# Fitting a minibinder to a Bacteroidota endonuclease domain

An arginine sits beside a leucine on a lysine-rich loop of our target, a PD(D/E)XK endonuclease domain-containing protein from Bacteroidota. That loop, with neighbouring strands and loops, forms the site for a helical minibinder of 79 residues. All structures and binding effects here are computed, not measured in a laboratory.

Target sequence: MSKMQNLYLGQAGHLLVMSELLYRGWNVAIPQVDRGDDIFVVKDANGDLKRVQVKTAEGKKRLKGYSAKYNLRMDQLQTPFTPDVHYVFVMRKDDGWNKFIVIDRSVLFNHRIIDKVGYEKDGTLQLQISIHDNTSKCSKVDFSKYLNDWSKFPVINH

Starting binder: MKRIFRIIEQLMEAYPDDEEMQRVLHRFRRLLRKNPKNVTTETLEDVEDEIEDVAFQSGGFDDDLVERLFEALERLARQ

In silico complex, binder last:
């Protein structure tokens, strides 16, 4: 995929995540100053703020589902924020969008440290995430519980 | 079938110092030689997953030989 196509894919995944959050009743904003946060998510009535970072990749077809590679900065992954970051991994497949992987920064960091998920090179953590129907894995670790796990963003009835 | 053995051998030559890749490839080749009709779709899926994980650890996620092996596994699974 060309460098220009990757930029468009990234924006498409970003919009897709914003769309899901809006459907669930959460207001969304893009920070004017880019400090690594992609989306500020707000429950308007209560002022609760959440941070979301979106990573989008094209999935390669496998015998069982699809597999995609994502790049994270290790310095960002290991640095807690207040409020902390929710990662959303978005995968494009040949006939649409796959399920989201929704995972807290601290949980993903623990997987890196304890379960050795991913491959670290030059300050970048590369993650390989596979999705088939209702199952997912990353470096042999079961990631199925993160599939479409919007429990931190419950539907708000207005 | 001869094509998949050729790809396996090329991968063995491409990853000469990767002990885990060598063990996986030798095991899979032995299984294919012994009885190719006993190779289930589940076995092929497991081999694909294992090779993908090992190749990723070696920085080989986009390796053309690995992708050719996966294409050969897909053809074998459809038979």
């Amino acid at each position: 995929m060309s460098k220009m196509q990757n930029l468009y894919l990234g924006q498409a995944g970003h919009l897709l995540v914003m769309s899901e959050l809006l459907y669930r009743g959460w207001n969304v904003a893009i920070p004017q100053v880019d400090r690594g946060d992609d989306i500020f998510v707000v429950k308007d009535a209560n002022g609760d703020l959440k941070r979301v970072q979106v990573k989008t990749a094209e999935g390669k077809k496998r015998l069982k589902g699809y597999s995609a590679k994502y790049n994270l900065r290790m310095d960002q992954l290991q640095t807690p924020f207040t409020p902390d970051v929710h990662y959303v991994f978005v995968m494009r497949k040949d006939d649409g969008w796959n399920k989201f992987i929704v995972i807290d920064r601290s949980v993903l960091f623990n997987h890196r440290i304890i379960d050795k998920v991913g491959y670290e090179k030059d300050g970048t953590l590369q993650l390989q995430i596979s999705i088939h129907d209702n199952t997912s894995k990353c470096s042999k670790v079961d990631f199925s519980k993160y599939l479409n796990d919007w429990s931190k963003f419950p539907v708000i009835n207005h | 079938m001869k094509r998949i053995f050729r790809i396996i051998e090329q991968l063995m030559e491409a990853y000469p110092d990767d002990e885990e890749m060598q063990r996986v490839l030798h095991r899979f080749r032995r299984l294919l030689r012994k009885n190719p009709k006993n190779v289930t779709t589940e076995t092929l899926e497991d081999v694909e997953d294992e090779i993908e994980d090992v190749a990723f650890q070696s920085g080989g996620f986009d390796d053309d030989l690995v992708e050719r092996l996966f294409e050969a596994l897909e053809r074998l699974a459809r038979q």

Each variant is built on and compared with the template, meaning the best design so far. Edited residues always belong to the binder, and the residues they touch belong to the target.

## Helix 3 and the arginine loop

The first variant is E48→Y + E52→Q + F70→E. E48 rests against target R62 and L63 and hydrogen-bonds to the L63 backbone. E52 forms a salt bridge with R62, hydrogen-bonds to S67 and touches Q128, while F70 leans on R62. The variant is predicted to engage the target far less strongly than the template, and no reliable complex emerges. Disturbing three partners of R62 at once may be the cause.

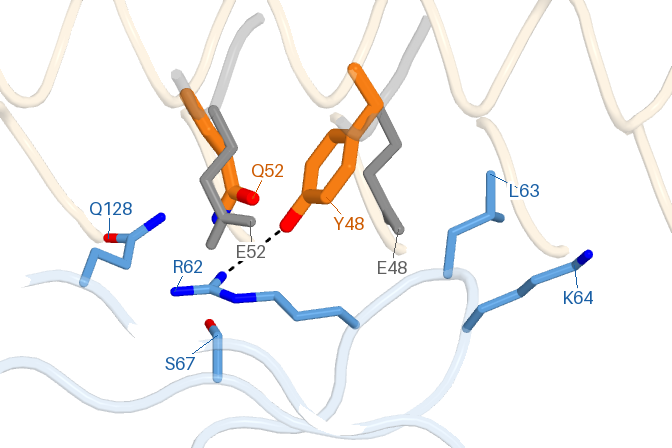
E52→Q and E48→Y near target R62, L63, K64, S67 and Q128, with old side chains gray, new ones orange and target residues blue. Each close-up shows one of several predicted models, with close polar atoms joined by dashes; the text goes by what most predictions agree on, which may be fewer bonds.

E48→Q alters only the glutamate that bonds to the target L63 backbone. This variant is expected to bind about on par with the template, which stays. Glutamine preserves both packing and hydrogen bond, suggesting that the position needs no negative charge.

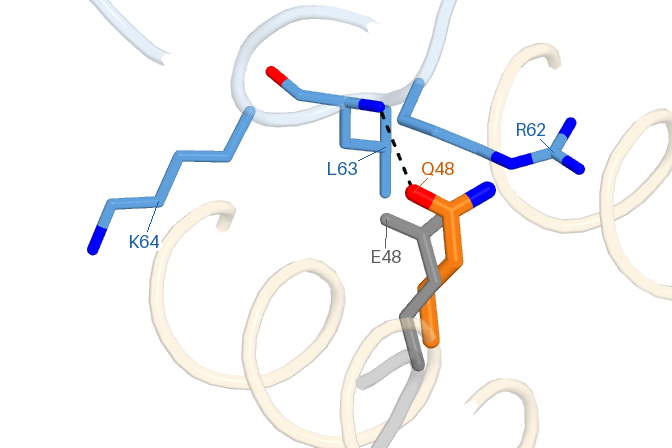
E48→Q beside target R62, L63 and K64.

E48→N + E52→M + D53→A replaces two neighbours of target R62 along with D53, which pairs with K137 and touches K140. The predicted affinity trails the template's by a wide margin, and the binder's placement is uncertain. Removing two salt bridges plausibly contributes.

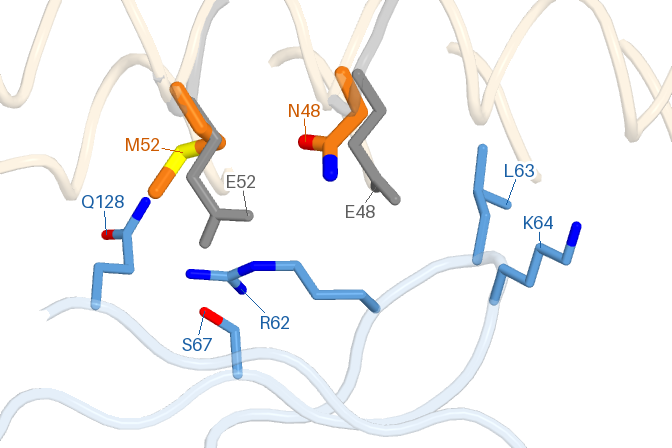
E52→M and E48→N, overlaid on the template's pose, near target R62, L63, K64, S67 and Q128.

E52→P + F56→R changes the glutamate paired with target R62 and a ring that spans K69, G118, Y119 and Q126 through Q128. The prediction marks this pair as strongly affinity-reducing, with no dependable pose. Proline may distort helix 3, and arginine may be repelled by target K69.

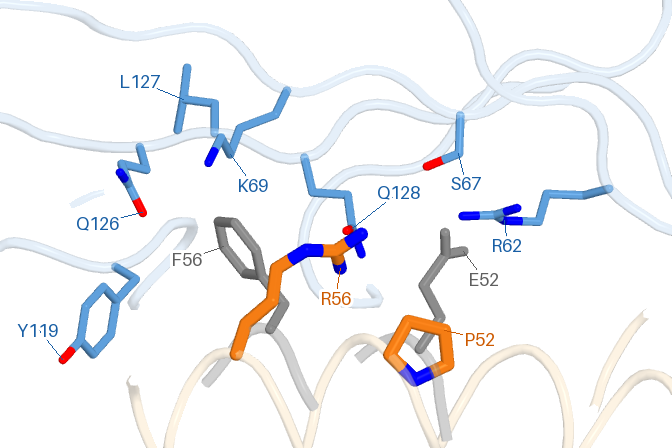
F56→R and E52→P, overlaid on the template's pose, near target R62, K69, Y119 and Q128.

E52→T edits only the contact with target R62, S67 and Q128. The modelled variant engages the target less strongly than the template. Threonine merely grazes Q128, and binder F56 loses its packing against target Y119 and Q126. A short, neutral side chain apparently cannot replace glutamate's reach and charge.

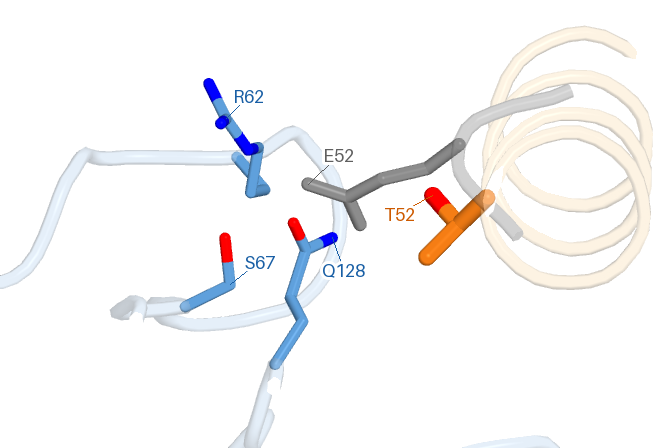
E52→T facing target R62, S67 and Q128.

## The edges and centre of the site

Q57→M changes a glutamine that brushes target G118, Y119 and S139. Binding is expected to roughly match the template's, and the edit is not kept. Methionine skims the same residues plus K116, probably too lightly to matter.

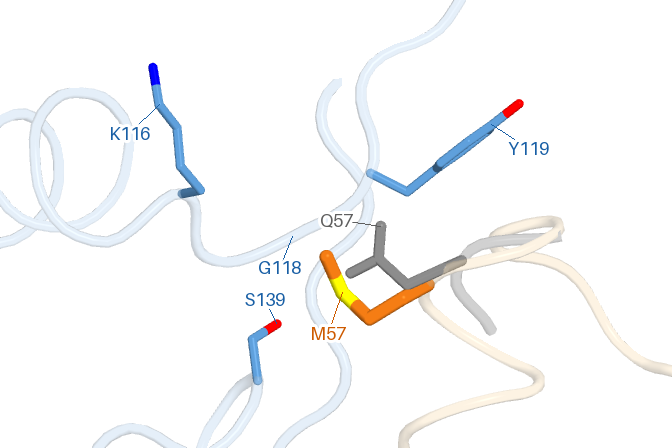
Q57→M near target K116, G118, Y119 and S139.

E52→H + L73→M alters the salt-bridge partner of target R62 and a helix 4 leucine that just reaches L63. The computed affinity falls below the template's, without a trustworthy pose. Loss of the bridge would fit the threonine result, although the methionine may share responsibility.

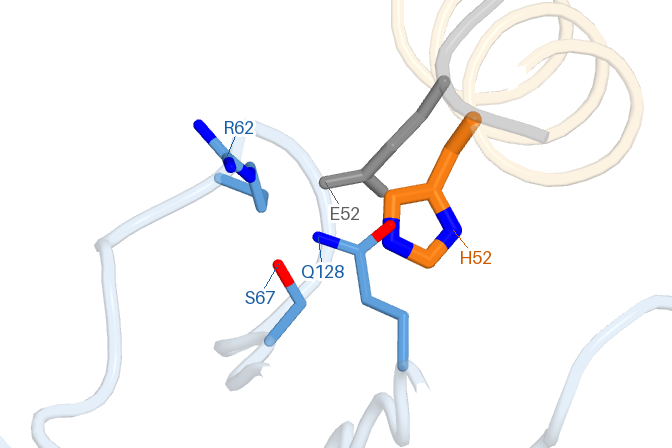
E52→H facing target R62, S67 and Q128.

E45→Q + E52→A changes E45, which lies against target L63 and K64, and again the glutamate at R62. The pair is predicted to be sharply affinity-reducing, and the binder finds no clear placement. Alanine can make neither of E52's polar contacts, a likely cause, but the effect of E45→Q remains unknown.

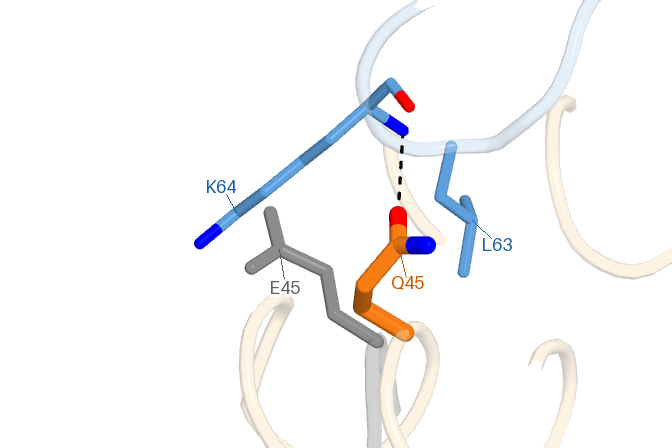
E45→Q beside target L63 and K64.

E20→M edits a helix 2 residue in faint contact with target K140. The variant is predicted to engage about as strongly as the template, which remains in place. Methionine makes no lasting contact, so the position seems peripheral.

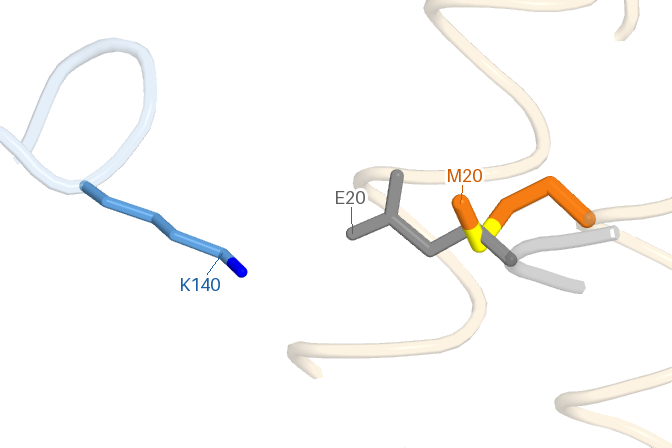
E20→M near target K140.

## The strands and their flanking loops

F56→A removes the ring lying across target K69, G118, Y119 and Q126 through Q128. This variant is expected to bind more strongly than the template, and it replaces it. Alanine touches only Q128, so its contacts alone do not explain the gain. Perhaps a small side chain lets neighbouring binder residues settle against the strands.

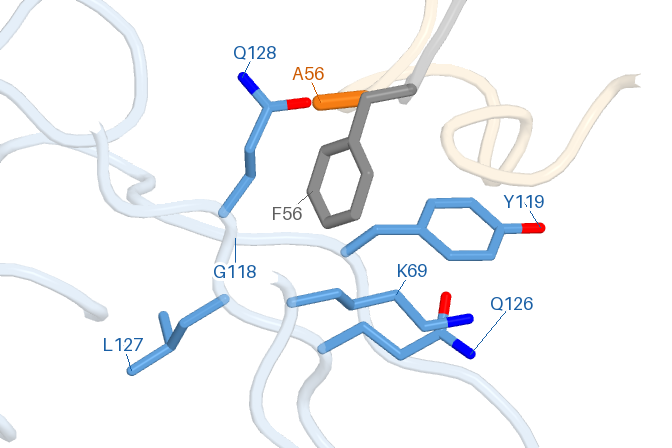
F56→A among target K69, G118, Y119, Q126, L127 and Q128.

With A56 in place, E48→D + F70→Y shortens the side chain bonded to the target L63 backbone and adds a hydroxyl to the ring against R62. The predicted affinity lags far behind the template's, with no reliable complex. Aspartate may fall short of the backbone, or tyrosine may crowd the loop.

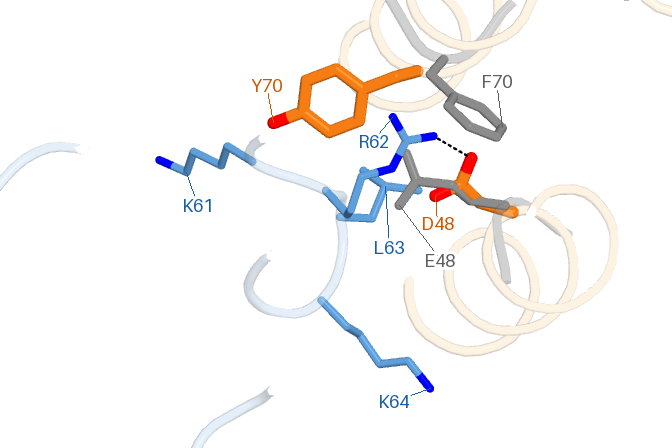
E48→D and F70→Y beside target K61, R62, L63 and K64.

E45→D + E48→W + F70→Y changes three residues that together cradle target R62, L63 and K64. The computation labels this set strongly affinity-reducing and leaves the pose unresolved. Tryptophan may be too bulky, though F70→Y, shared with the previous variant, is also a suspect.

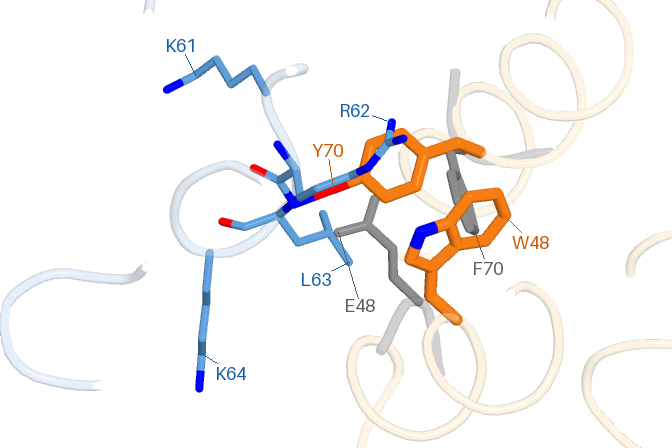
F70→Y and E48→W beside target K61, R62, L63 and K64.

D49→E lengthens an acid resting against target K137. In the model, the variant engages about as strongly as the template and is set aside. Glutamate adds a salt bridge to K137, but the cost of shedding water and ordering flexible side chains may cancel the benefit.

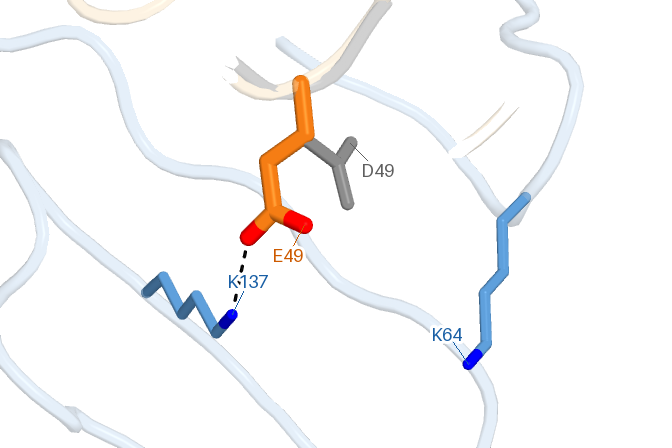
D49→E near target K64 and K137.

E48→Q + Q57→I + L73→W edits the partner of the target L63 backbone and two light contacts: Q57 with K116, Y119 and S139, and L73 with L63. Binding is expected to be far weaker than the template's, and no convincing pose appears. Since E48→Q alone is tolerated in the starting design, suspicion falls on the bulky tryptophan or on isoleucine, whose branching suits helices less well.

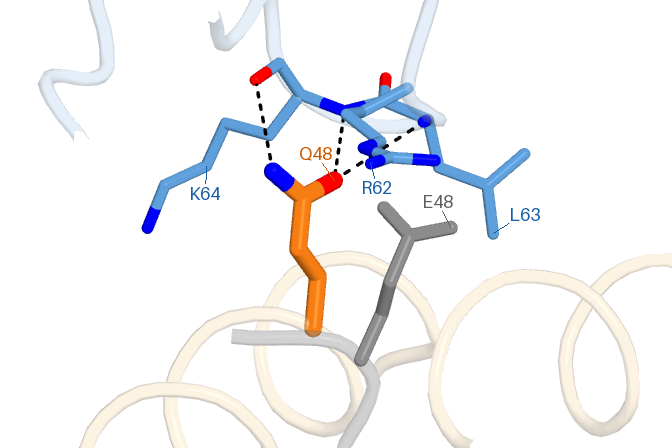
E48→Q beside target R62, L63 and K64.

## Helices 3 and 4 and the loop between them

E50→Q + E67→Q neutralizes two acids. E50 has no persistent target contact, whereas E67 forms salt bridges with K60 and R62. The predicted affinity far exceeds the template's, and both edits are carried forward. Q50 still makes no stable contact, and Q67 only brushes K60 and R62. Elsewhere, the backbones of binder E52 and A56 gain hydrogen bonds to target Q128 as E52 stops packing against it, and binder Q57 bonds to the target K116 backbone. The binder may have reseated itself, but neither edit can be credited alone.

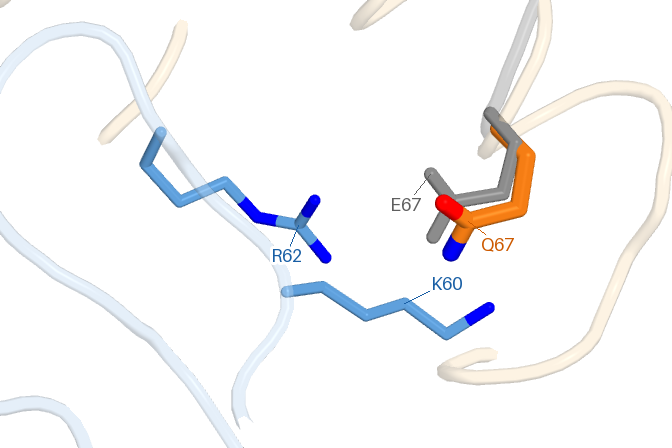
E67→Q near target K60 and R62.

In D53→H + S58→N + F61→K, the outgoing D53 pairs with target K137 and touches K140, and S58 grazes Y119. F61, which starts out packed against K69 alone, by now covers K60, S67, A68, K69 and Q128. The set is predicted to be strongly affinity-reducing. Histidine rests on S139 and K140, asparagine still grazes Y119, and the new lysine holds no contact. The three recently gained hydrogen bonds also vanish. Trading a well-packed ring for a positive charge among target lysines seems the likeliest cause.

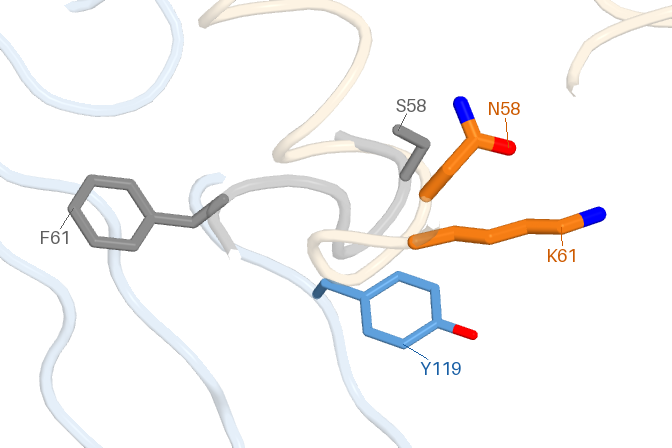
F61→K and S58→N, with the template overlaid on the new pose and target Y119 drawn.

D49→E + D53→Y + L65→E changes D49, now only skimming target K137, the D53 contact with K137 and K140, and L65, which has no regular partner. The variant is predicted to engage more strongly than the template and takes its place. E49 assumes the K137 salt bridge, Y53 lies against S139 and K140, and E65 stays free. Binder E52 and A56 lose their hydrogen bonds to target Q128, though E52 packs against it again. Moving the bridge may free position 53 for aromatic packing, while E65 could add distant attraction to this basic site.

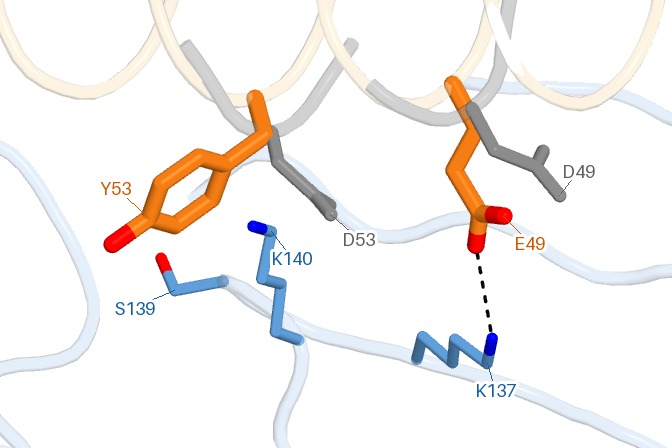
D53→Y and D49→E facing target K137, S139 and K140.

E20→M + L44→F + F61→D replaces E20, now without a lasting contact, L44, which brushes target L63, and the ring covering K60 and the strands. The variant is expected to bind far more weakly than the template and cannot be placed reliably. Losing F61 is again a plausible cause, although a larger residue at position 44 could also interfere.

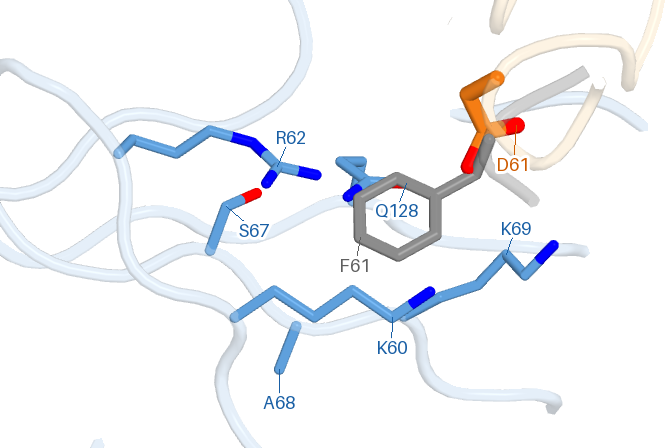
F61→D near target K60, R62, S67, A68, K69 and Q128.

## The whole interface

The best design carries D49→E + E50→Q + D53→Y + F56→A + L65→E + E67→Q. It is predicted to bind far better than the starting design, through a confidently modelled interface.

Final binder: MKRIFRIIEQLMEAYPDDEEMQRVLHRFRRLLRKNPKNVTTETLEDVEEQIEYVAAQSGGFDDDEVQRLFEALERLARQ

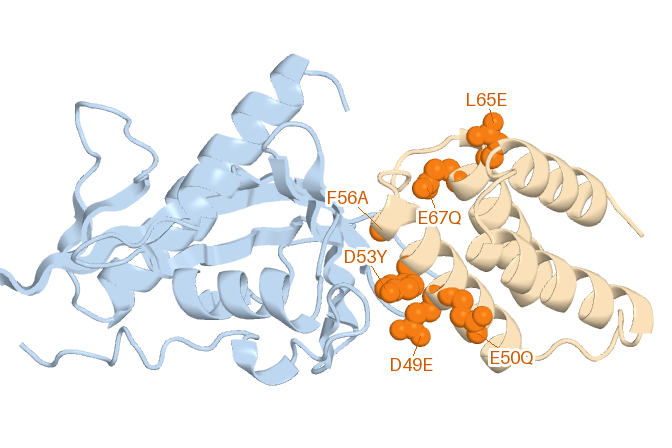
The final complex, with the target pale blue, the binder pale orange and side chains that differ from the start as orange spheres.

The predictions favor a binder that surrounds target R62 and L63, with glutamate at 52, glutamate or glutamine at 48, and E45 and F70 packed alongside. Over the strands they favor a small residue at 56 and, judging from combined edits, phenylalanine at 61. Binder Q57 hydrogen-bonds to target S139 and the K116 and G118 backbones. The target's lysines are met by binder E49 at K137, Y53 at K140, and the unedited D62, which forms salt bridges with K60 and K69.

The predictions argue against replacing E52 and, less certainly, against putting a charge at 61, resizing 48 or altering F70. They do not reward every salt bridge: adding one at 49 alone changes little, and the largest predicted gain comes with neutral glutamines at 50 and 67.